Mutating a nanobody against a streptococcal HeH/LEM domain

The target is the HeH/LEM domain from Streptococcus: MNKYRSTVDFTSRAEGVSCSEGQIVELDGAVANQINDKASEKFPDYAPFLELVERKKQTVADIKKALEEKGIDYPSKATKEELLALLVE

The starting binder is this nanobody, numbered sequentially along its chain: DVQLVESGGGLVQPGGSLRLSCAASGFTFSLGAMGWFRQAPGKEREFIGAINLYSGRTYYAVSEKGRFTISRDNSKNTLYLQMNSLRPEDTAVYYCAADTDDSLGLILSLEYLYWGQGTLVTVSS

Co-folded model of the target and the binder:
């Protein structure tokens, strides 16, 4: 989902991720956080292993789907910003 | 049947030097990633340094940089740790660890698969 740059050559078997230093990978934010948390514990001098390069771009349709899954109503003419504000609550 | 056997530990005086060896078998040595760790009594295991055995690229803990050197001899399937300027606080059991999956660009593993039994290094007058 998001794009990350690897800062070191590493393997994380639990998450199924292997990266060379400088490699760009796409990962969910939760997965990247798990990897970085373990990296900070085990290799603090080299953490974080993954640096965010680009957040996934959310479309209006993506935000609407997420609101619908949470049971949150929204105006049909709401802007992307207005929809995001409803989702954060 | 992966095996890692550390050797070369012993009693050494402060300021002295010691070279540890880790004899490895049961995997394609030159394709592995290996590291050195240590554990002093009552402390958590501490990272010293790691090496990609294919490329020879190394990572060291900042505190050990300049005193400890990792090397290998791929013809003998052996990893080394050269320790210089030893201090009493370097007293610990020293371990080698390996991740033997075929991942050529990898040095640091969050889950090293294999560990040796350790070799005791005592630094004392």
């Amino acid at each position: 989902m998001n794009k990350y740059r690897s800062t070191v050559d590493f393997t994380s078997r639990a998450e199924g991720v292997s990266c060379s230093e400088g490699q760009i990978v796409e990962l969910d934010g939760a997965v990247a956080n798990q990897i970085n948390d373990k990296a900070s514990e085990k290799f603090p001098d080299y953490a974080p292993f993954l640096e965010l390069v680009e957040r996934k771009k959310q479309t209006v349709a993506d935000i609407k789907k997420a609101l619908e899954e949470k049971g949150i109503d929204y105006p049909s003419k709401a802007t992307k910003e207005e929809l995001l504000a409803l989702l954060v609550e | 049947d992966v095996q890692l056997v550390e050797s070369g530990g012993g009693l050494v005086q402060p300021g002295g030097s010691l070279r540890l060896s880790c004899a490895a078998s049961g995997f394609t040595f030159s394709l592995g990633a290996m590291g050195w760790f240590r554990q002093a009594p009552g402390k958590e295991r501490e990272f010293i340094g790691a090496i990609n055995l294919y490329s020879g690229r190394t990572y060291y803990a900042v505190s050990e940089k300049g005193r400890f050197t990792i090397s290998r001899d791929n013809s003998k399937n052996t990893l080394y740790l050269q320790m210089n300027s030893l201090r009493p606080e370097d007293t610990a059991v020293y371990y080698c660890a390996a991740d033997t999956d075929d991942s050529l660009g990898l040095i640091l593993s969050l889950e090293y698969l294999y560990w040796g039994q350790g070799t005791l290094v005592t630094v004392s007058s």

Every structure and binding outcome here comes from prediction, and none from measurement.

Q: What does Leu106His, in the binder's CDR3 loop, do to the starting design?

A: The predicted effect is neutral, so the starting design remains the current lead. It has no reliable placement on the target, and exchanging a hydrophobic side chain for a polar ring of similar bulk does not give it one.

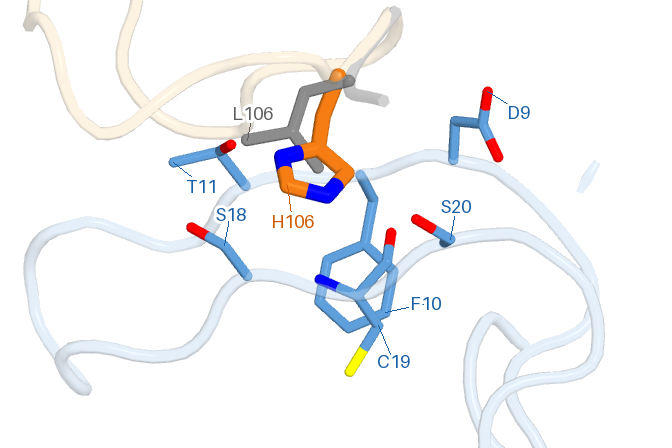
Leu106His is shown near target Asp9, Phe10, Thr11 and Ser18, with the old side chain gray, the new one orange and target residues blue. These views use one predicted model apiece and draw its polar contacts as dashes; the text follows the consensus of the predictions, so the two can differ.

Q: How does Asp101Glu, also in CDR3, fare?

A: It makes essentially no predicted difference and is not kept. Glutamate carries the same negative charge one carbon farther out, and the binder's position stays uncertain.

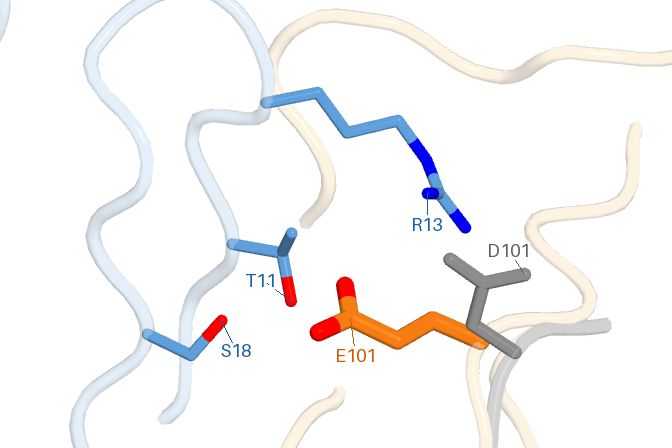
Asp101Glu is shown with target Thr11, Arg13 and Ser18.

Q: What happens when Asp99Arg and Ile107Arg are made together?

A: The predicted effect is negative, and both are dropped. This candidate makes CDR3 more positively charged at the expense of an acid and a hydrophobic residue. Neither it nor the current lead docks convincingly, so contacts cannot explain the decline.

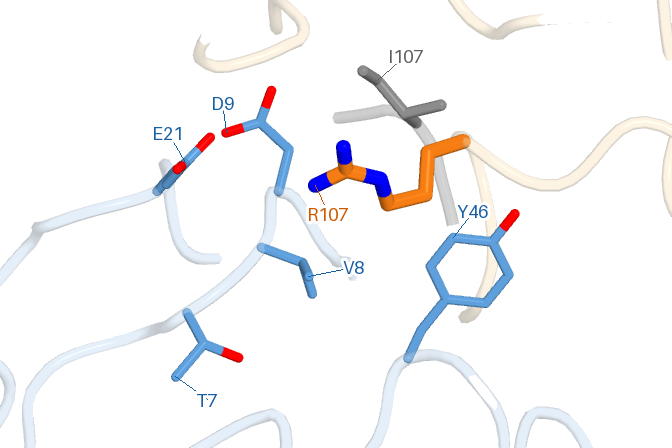
Ile107Arg is shown with target Val8, Asp9, Glu21 and Tyr46.

Q: What about the neighbouring CDR3 mutations Leu108Met and Ser109Thr?

A: This pair has a negative predicted effect, leaving the starting design in the lead. A branched side chain becomes a flexible one, and a small polar residue gains a methyl group. The binder still lacks a settled position, and the two contributions cannot be separated here.

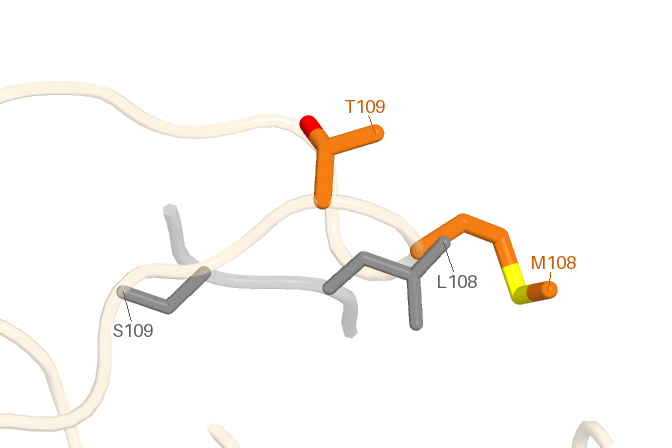
Leu108Met and Ser109Thr are shown with the old binder laid onto the new pose and no target residue close enough to draw.

Q: What comes of Gly105Asn in CDR3?

A: The prediction is about level with the current lead, so glycine stays. Adding an amide side chain at this flexible point leaves the docking as unclear as before.

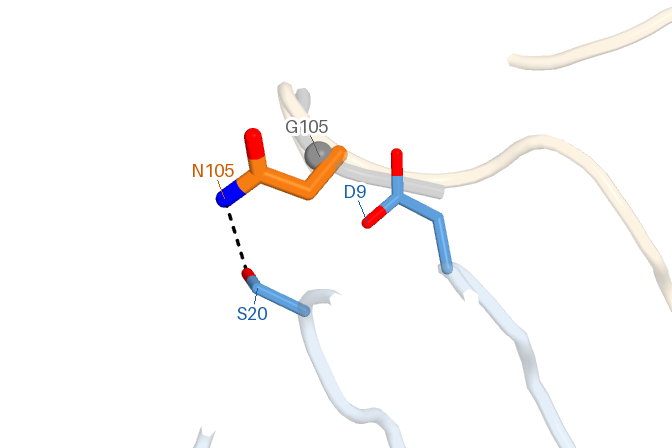
Gly105Asn is shown with target Asp9 and Ser20.

Q: How does the binder respond to Leu106Gly?

A: The predicted effect is positive, and this candidate becomes the current lead. The binder now takes a definite position, with its Gly106 lying lightly against target Asp9, Phe10, Thr11 and Ser18. Since neither leucine nor histidine gives such a fit, removing the side chain probably lets the CDR3 backbone approach the target or bend as it needs to.

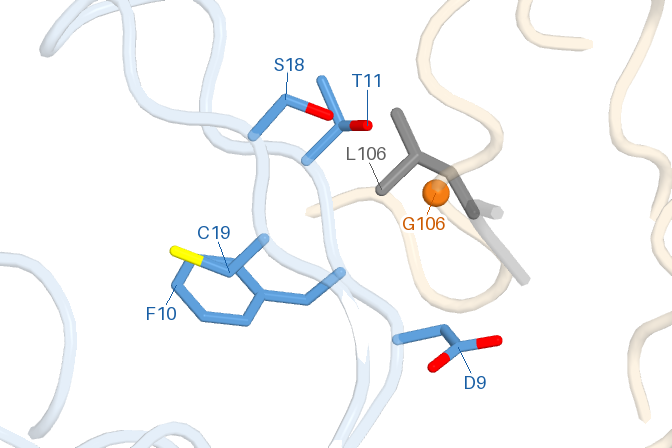
Leu106Gly is shown with target Asp9, Phe10, Thr11 and Ser18.

Q: With that glycine in place, what does Leu108Tyr do?

A: Its predicted effect is strongly negative, and leucine is retained. In the current lead, this CDR3 leucine nestles among target Val8, Phe43, Tyr46 and Phe49, while its backbone hydrogen-bonds to the backbone of target Asp9 and Thr11. With tyrosine, no dependable complex emerges. A rigid ring tipped with a hydroxyl may be too large or too polar for this hydrophobic pocket.

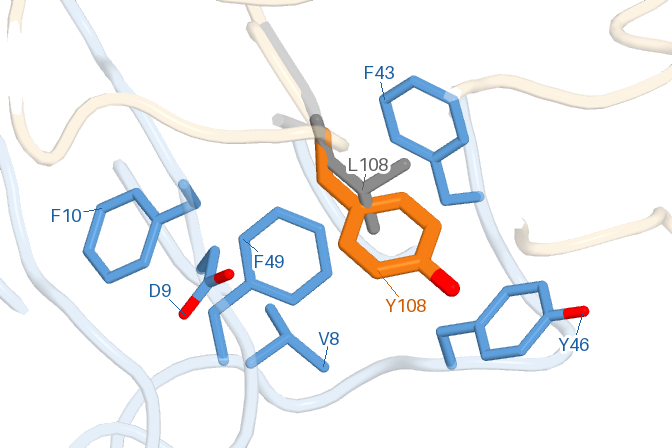
Leu108Tyr is shown with target Val8, Phe43, Tyr46 and Phe49.

Q: What follows from combining Thr100Ser and Asp101Glu in CDR3?

A: Together they have a positive predicted effect, and both enter the current lead. Binder Thr100 only grazes target Arg13, whereas serine hydrogen-bonds to it. Binder residue 101 gives up its faint contact with that arginine, and binder Ser103 now rests against target Thr11. The new hydrogen bond is a plausible contributor, but neither mutation is tested alone on this lead, so the credit belongs to the pair.

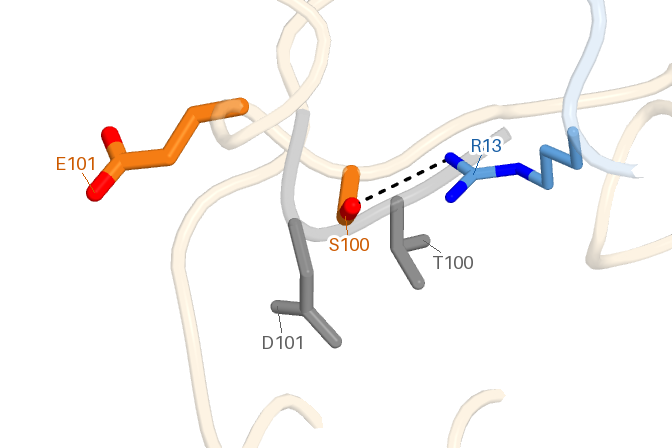
Thr100Ser and Asp101Glu are shown with target Arg13.

Q: How does a candidate with Tyr59Ala in CDR2 and Leu113Asp in CDR3 compare?

A: The prediction turns sharply negative, and neither is kept. Binder Tyr59 lies against target Val8, Asp9 and Tyr46, hydrogen-bonding to the target's Asp9 backbone and Glu21, while binder Leu113 leans on target Arg13. The mutated binder has no reliable placement. Losing the aromatic ring and its hydroxyl could explain this, but so could trading the leucine's nonpolar surface for a short acid.

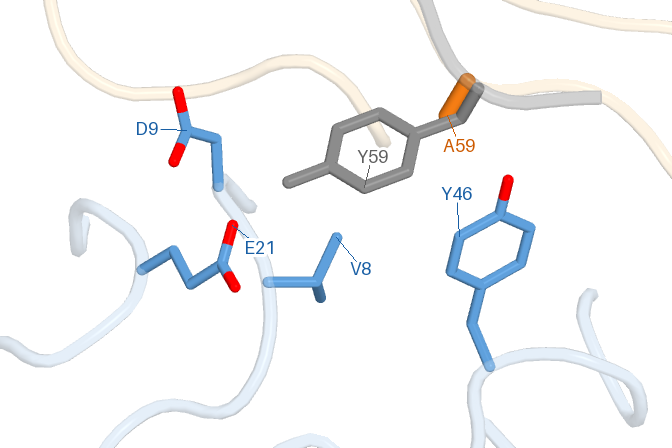
Tyr59Ala is shown with target Val8, Asp9, Glu21 and Tyr46.

Q: What is the effect of Asp102Ser in CDR3?

A: It is predicted to be negative, so aspartate stays. Binder Asp102 forms a salt bridge with target Arg13. Serine hydrogen-bonds to target Thr11 instead, and binder Ser103 loses its packing against that threonine. The neutral hydrogen bond apparently does not make up for the lost charge pair and packing.

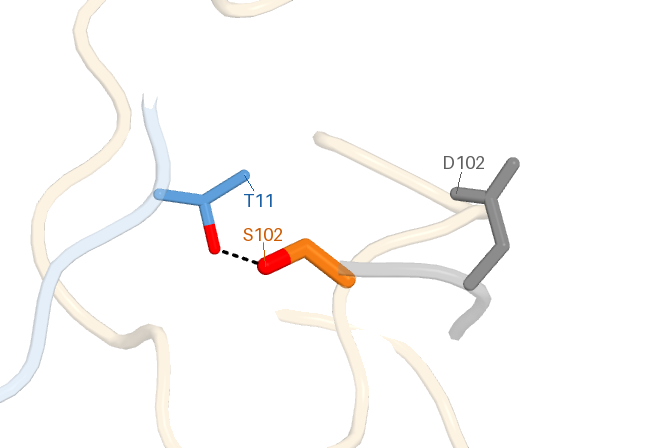
Asp102Ser is shown with target Thr11, the old binder laid onto the new pose.

Q: What does Leu108Met do on its own?

A: A large negative effect is predicted, and the current lead stands. Leucine's fit among target Val8, Phe43, Tyr46 and Phe49 gives way to an uncertain docking. Methionine is hydrophobic too, so this result and the tyrosine one suggest that the pocket favors leucine's compact, branched shape as well as its nonpolar character.

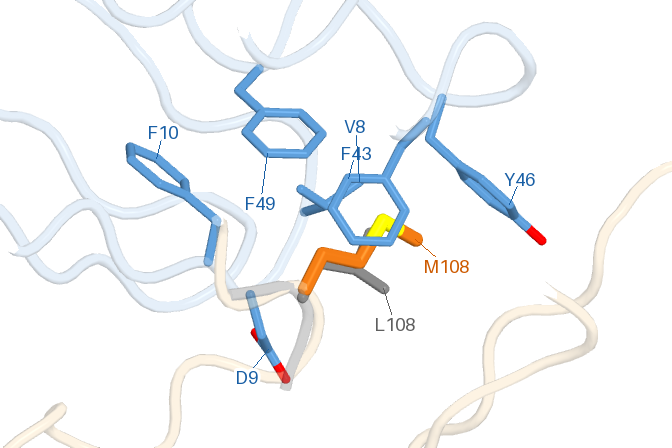
Leu108Met is shown with target Val8, Phe43, Tyr46 and Phe49.

Q: What if Gly106Leu puts the original residue back?

A: The predicted effect is strongly negative, and glycine is kept. Its close approach to target Asp9, Phe10, Thr11 and Ser18 is replaced by a complex with no clear arrangement. This supports the inference that the loop needs minimal bulk or extra backbone freedom here, even with the mutations at binder positions 100 and 101 present.

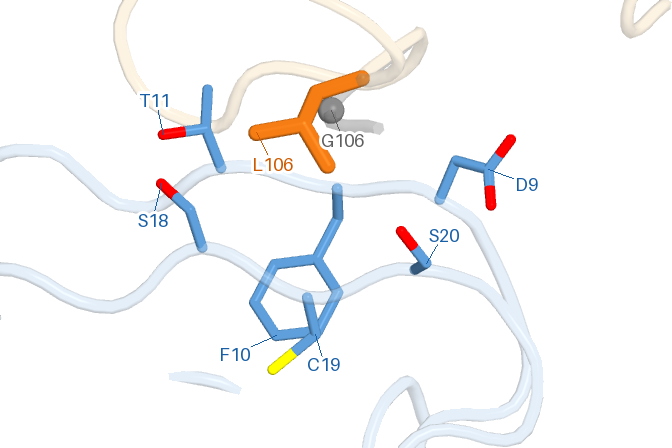
Gly106Leu is shown with target Asp9, Phe10, Thr11 and Ser18.

Q: How does Ser100Trp fare?

A: This mutation comes out negative in the prediction and is set aside. Serine's hydrogen bond to target Arg13 becomes a glancing touch from tryptophan. Binder Glu101 gains a salt bridge to that arginine, but binder Ser103 no longer sits against target Thr11. As threonine also makes only faint contact, a very small hydroxyl-bearing side chain seems to suit this position.

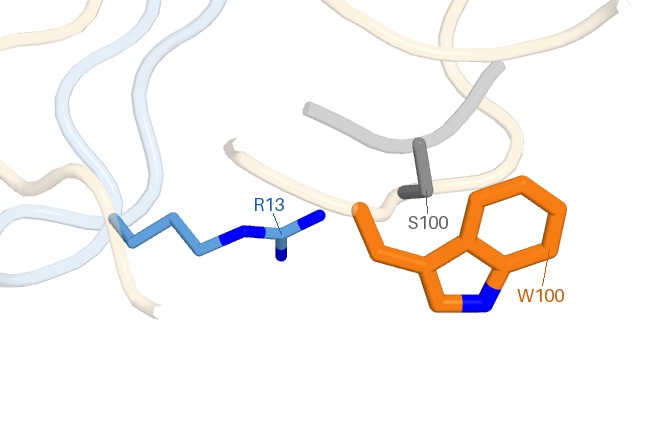
Ser100Trp is shown with target Arg13.

Q: What happens with Glu111Tyr, farther along CDR3?

A: The predicted effect is negative by a wide margin, so glutamate remains. Binder Glu111 forms a salt bridge with target Lys38, lies against target Arg13 and hydrogen-bonds to its backbone, although it also sits near the like-charged target Glu15. Tyrosine makes packing contacts with target Ser12, Arg13, Ala14 and Lys38, but keeps neither polar link. Those links appear to be worth more than broader packing and relief from repulsion.

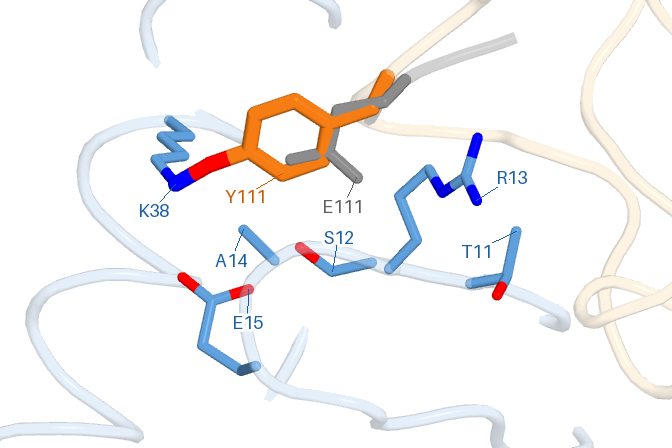
Glu111Tyr is shown with target Ser12, Arg13, Ala14, Glu15 and Lys38.

Q: What do Ser103Arg and Leu108Pro do together in CDR3?

A: Their predicted effect is heavily negative, and both are discarded. In the current lead, binder Ser103 touches target Thr11 and hydrogen-bonds to target Arg13, while binder Leu108 fills the hydrophobic pocket. The candidate cannot be placed with any certainty. Proline lacks the amide hydrogen used in backbone pairing, and the new arginine might repel target Arg13, so either or both could be responsible.

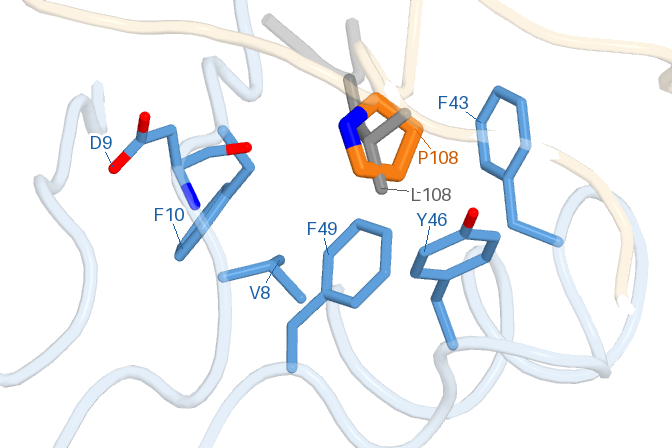
Leu108Pro is shown with target Val8, Asp9, Phe43, Tyr46 and Phe49.

Q: How does the CDR3 mutation Tyr112Leu turn out?

A: It has a large negative predicted effect and is not carried forward. Binder Tyr112 only brushes target Phe43, yet with leucine the binder loses its defined position. So light a contact does not explain the result, though the ring may help to support the loop's shape.

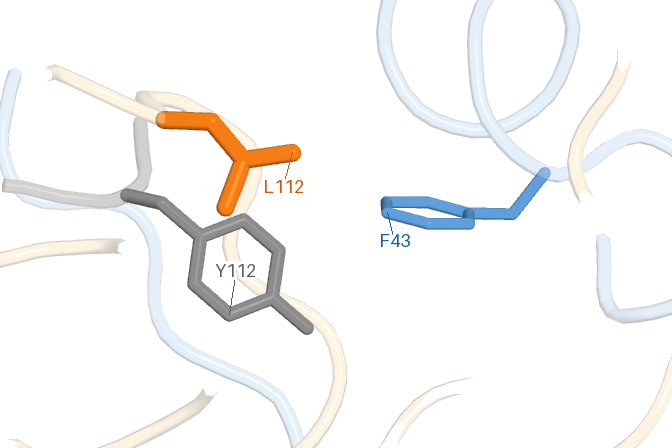
Tyr112Leu is shown with target Phe43.

Q: What does Ser109Thr do on its own?

A: The prediction moves in the negative direction, and serine stays. Both residues skim target Thr11 and Phe43, so the contacts give no clear reason for the cost of the added methyl group.

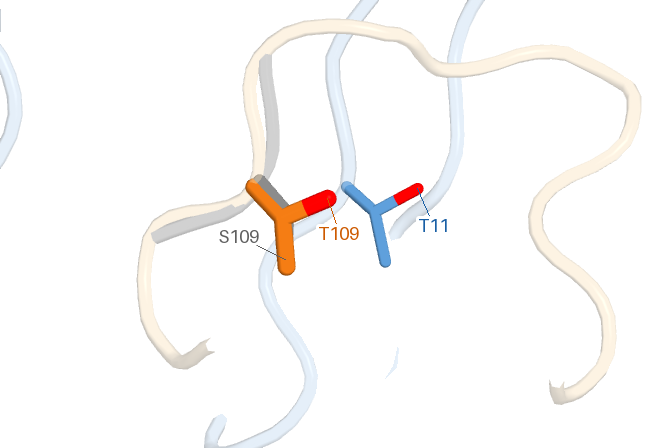
Ser109Thr is shown with target Thr11.

Q: What comes of Asn52Ser in CDR2?

A: The predicted effect is positive, making this candidate the current lead. Neither asparagine nor the smaller serine keeps up a contact with the target. The benefit may be indirect, perhaps through loop shape, but the contacts do not account for it.

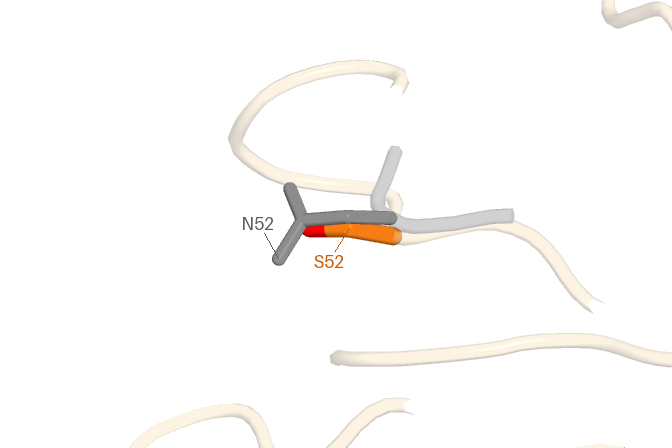
Asn52Ser is shown with no target residue close enough to draw.

The best design overall carries Asn52Ser, Thr100Ser, Asp101Glu and Leu106Gly. It fares far better than the starting design in the predictions and has a confidently modelled interface.

Its sequence is: DVQLVESGGGLVQPGGSLRLSCAASGFTFSLGAMGWFRQAPGKEREFIGAISLYSGRTYYAVSEKGRFTISRDNSKNTLYLQMNSLRPEDTAVYYCAADSEDSLGGILSLEYLYWGQGTLVTVSS

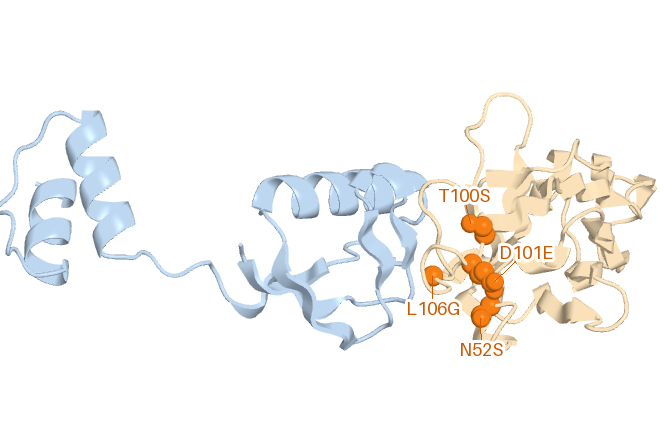
The whole final complex is shown with the target pale blue, the binder pale orange and the side chains that differ from the start as orange spheres.

Q: What does this target want from a binder?

A: The predictions favor a CDR3 whose backbone, at binder Ile107, Leu108 and Leu110, pairs with the backbone of target Asp9 and Thr11. Glycine at binder position 106 appears to permit that approach. Leucine is preferred at binder position 108 for the pocket of target Val8, Phe43, Tyr46 and Phe49, while binder Leu110 adds hydrophobic contact with target Ile35, Ala39, Phe43 and Phe49. Aromatic rings complete this patch, with the binder's framework Phe37 and Phe47 against target Phe43, and its Phe47 and Tyr59 against target Tyr46.

Around this core, the predictions favor complementary charges and small polar residues. Binder Asp99, Ser100 and Asp102 engage target Arg13, binder Glu111 pairs with target Lys38, and binder Arg57 meets target Asp9 and Glu21. Of these, only positions 100, 102 and 111 are tested individually. Away from the main contacts, serine is favored at binder position 52 and tyrosine at 112.

The predictions argue against bulk at binder positions 100 and 106, removing the acids at 102 and 111, and assuming that conservative mutations such as Leu108Met or Ser109Thr are harmless.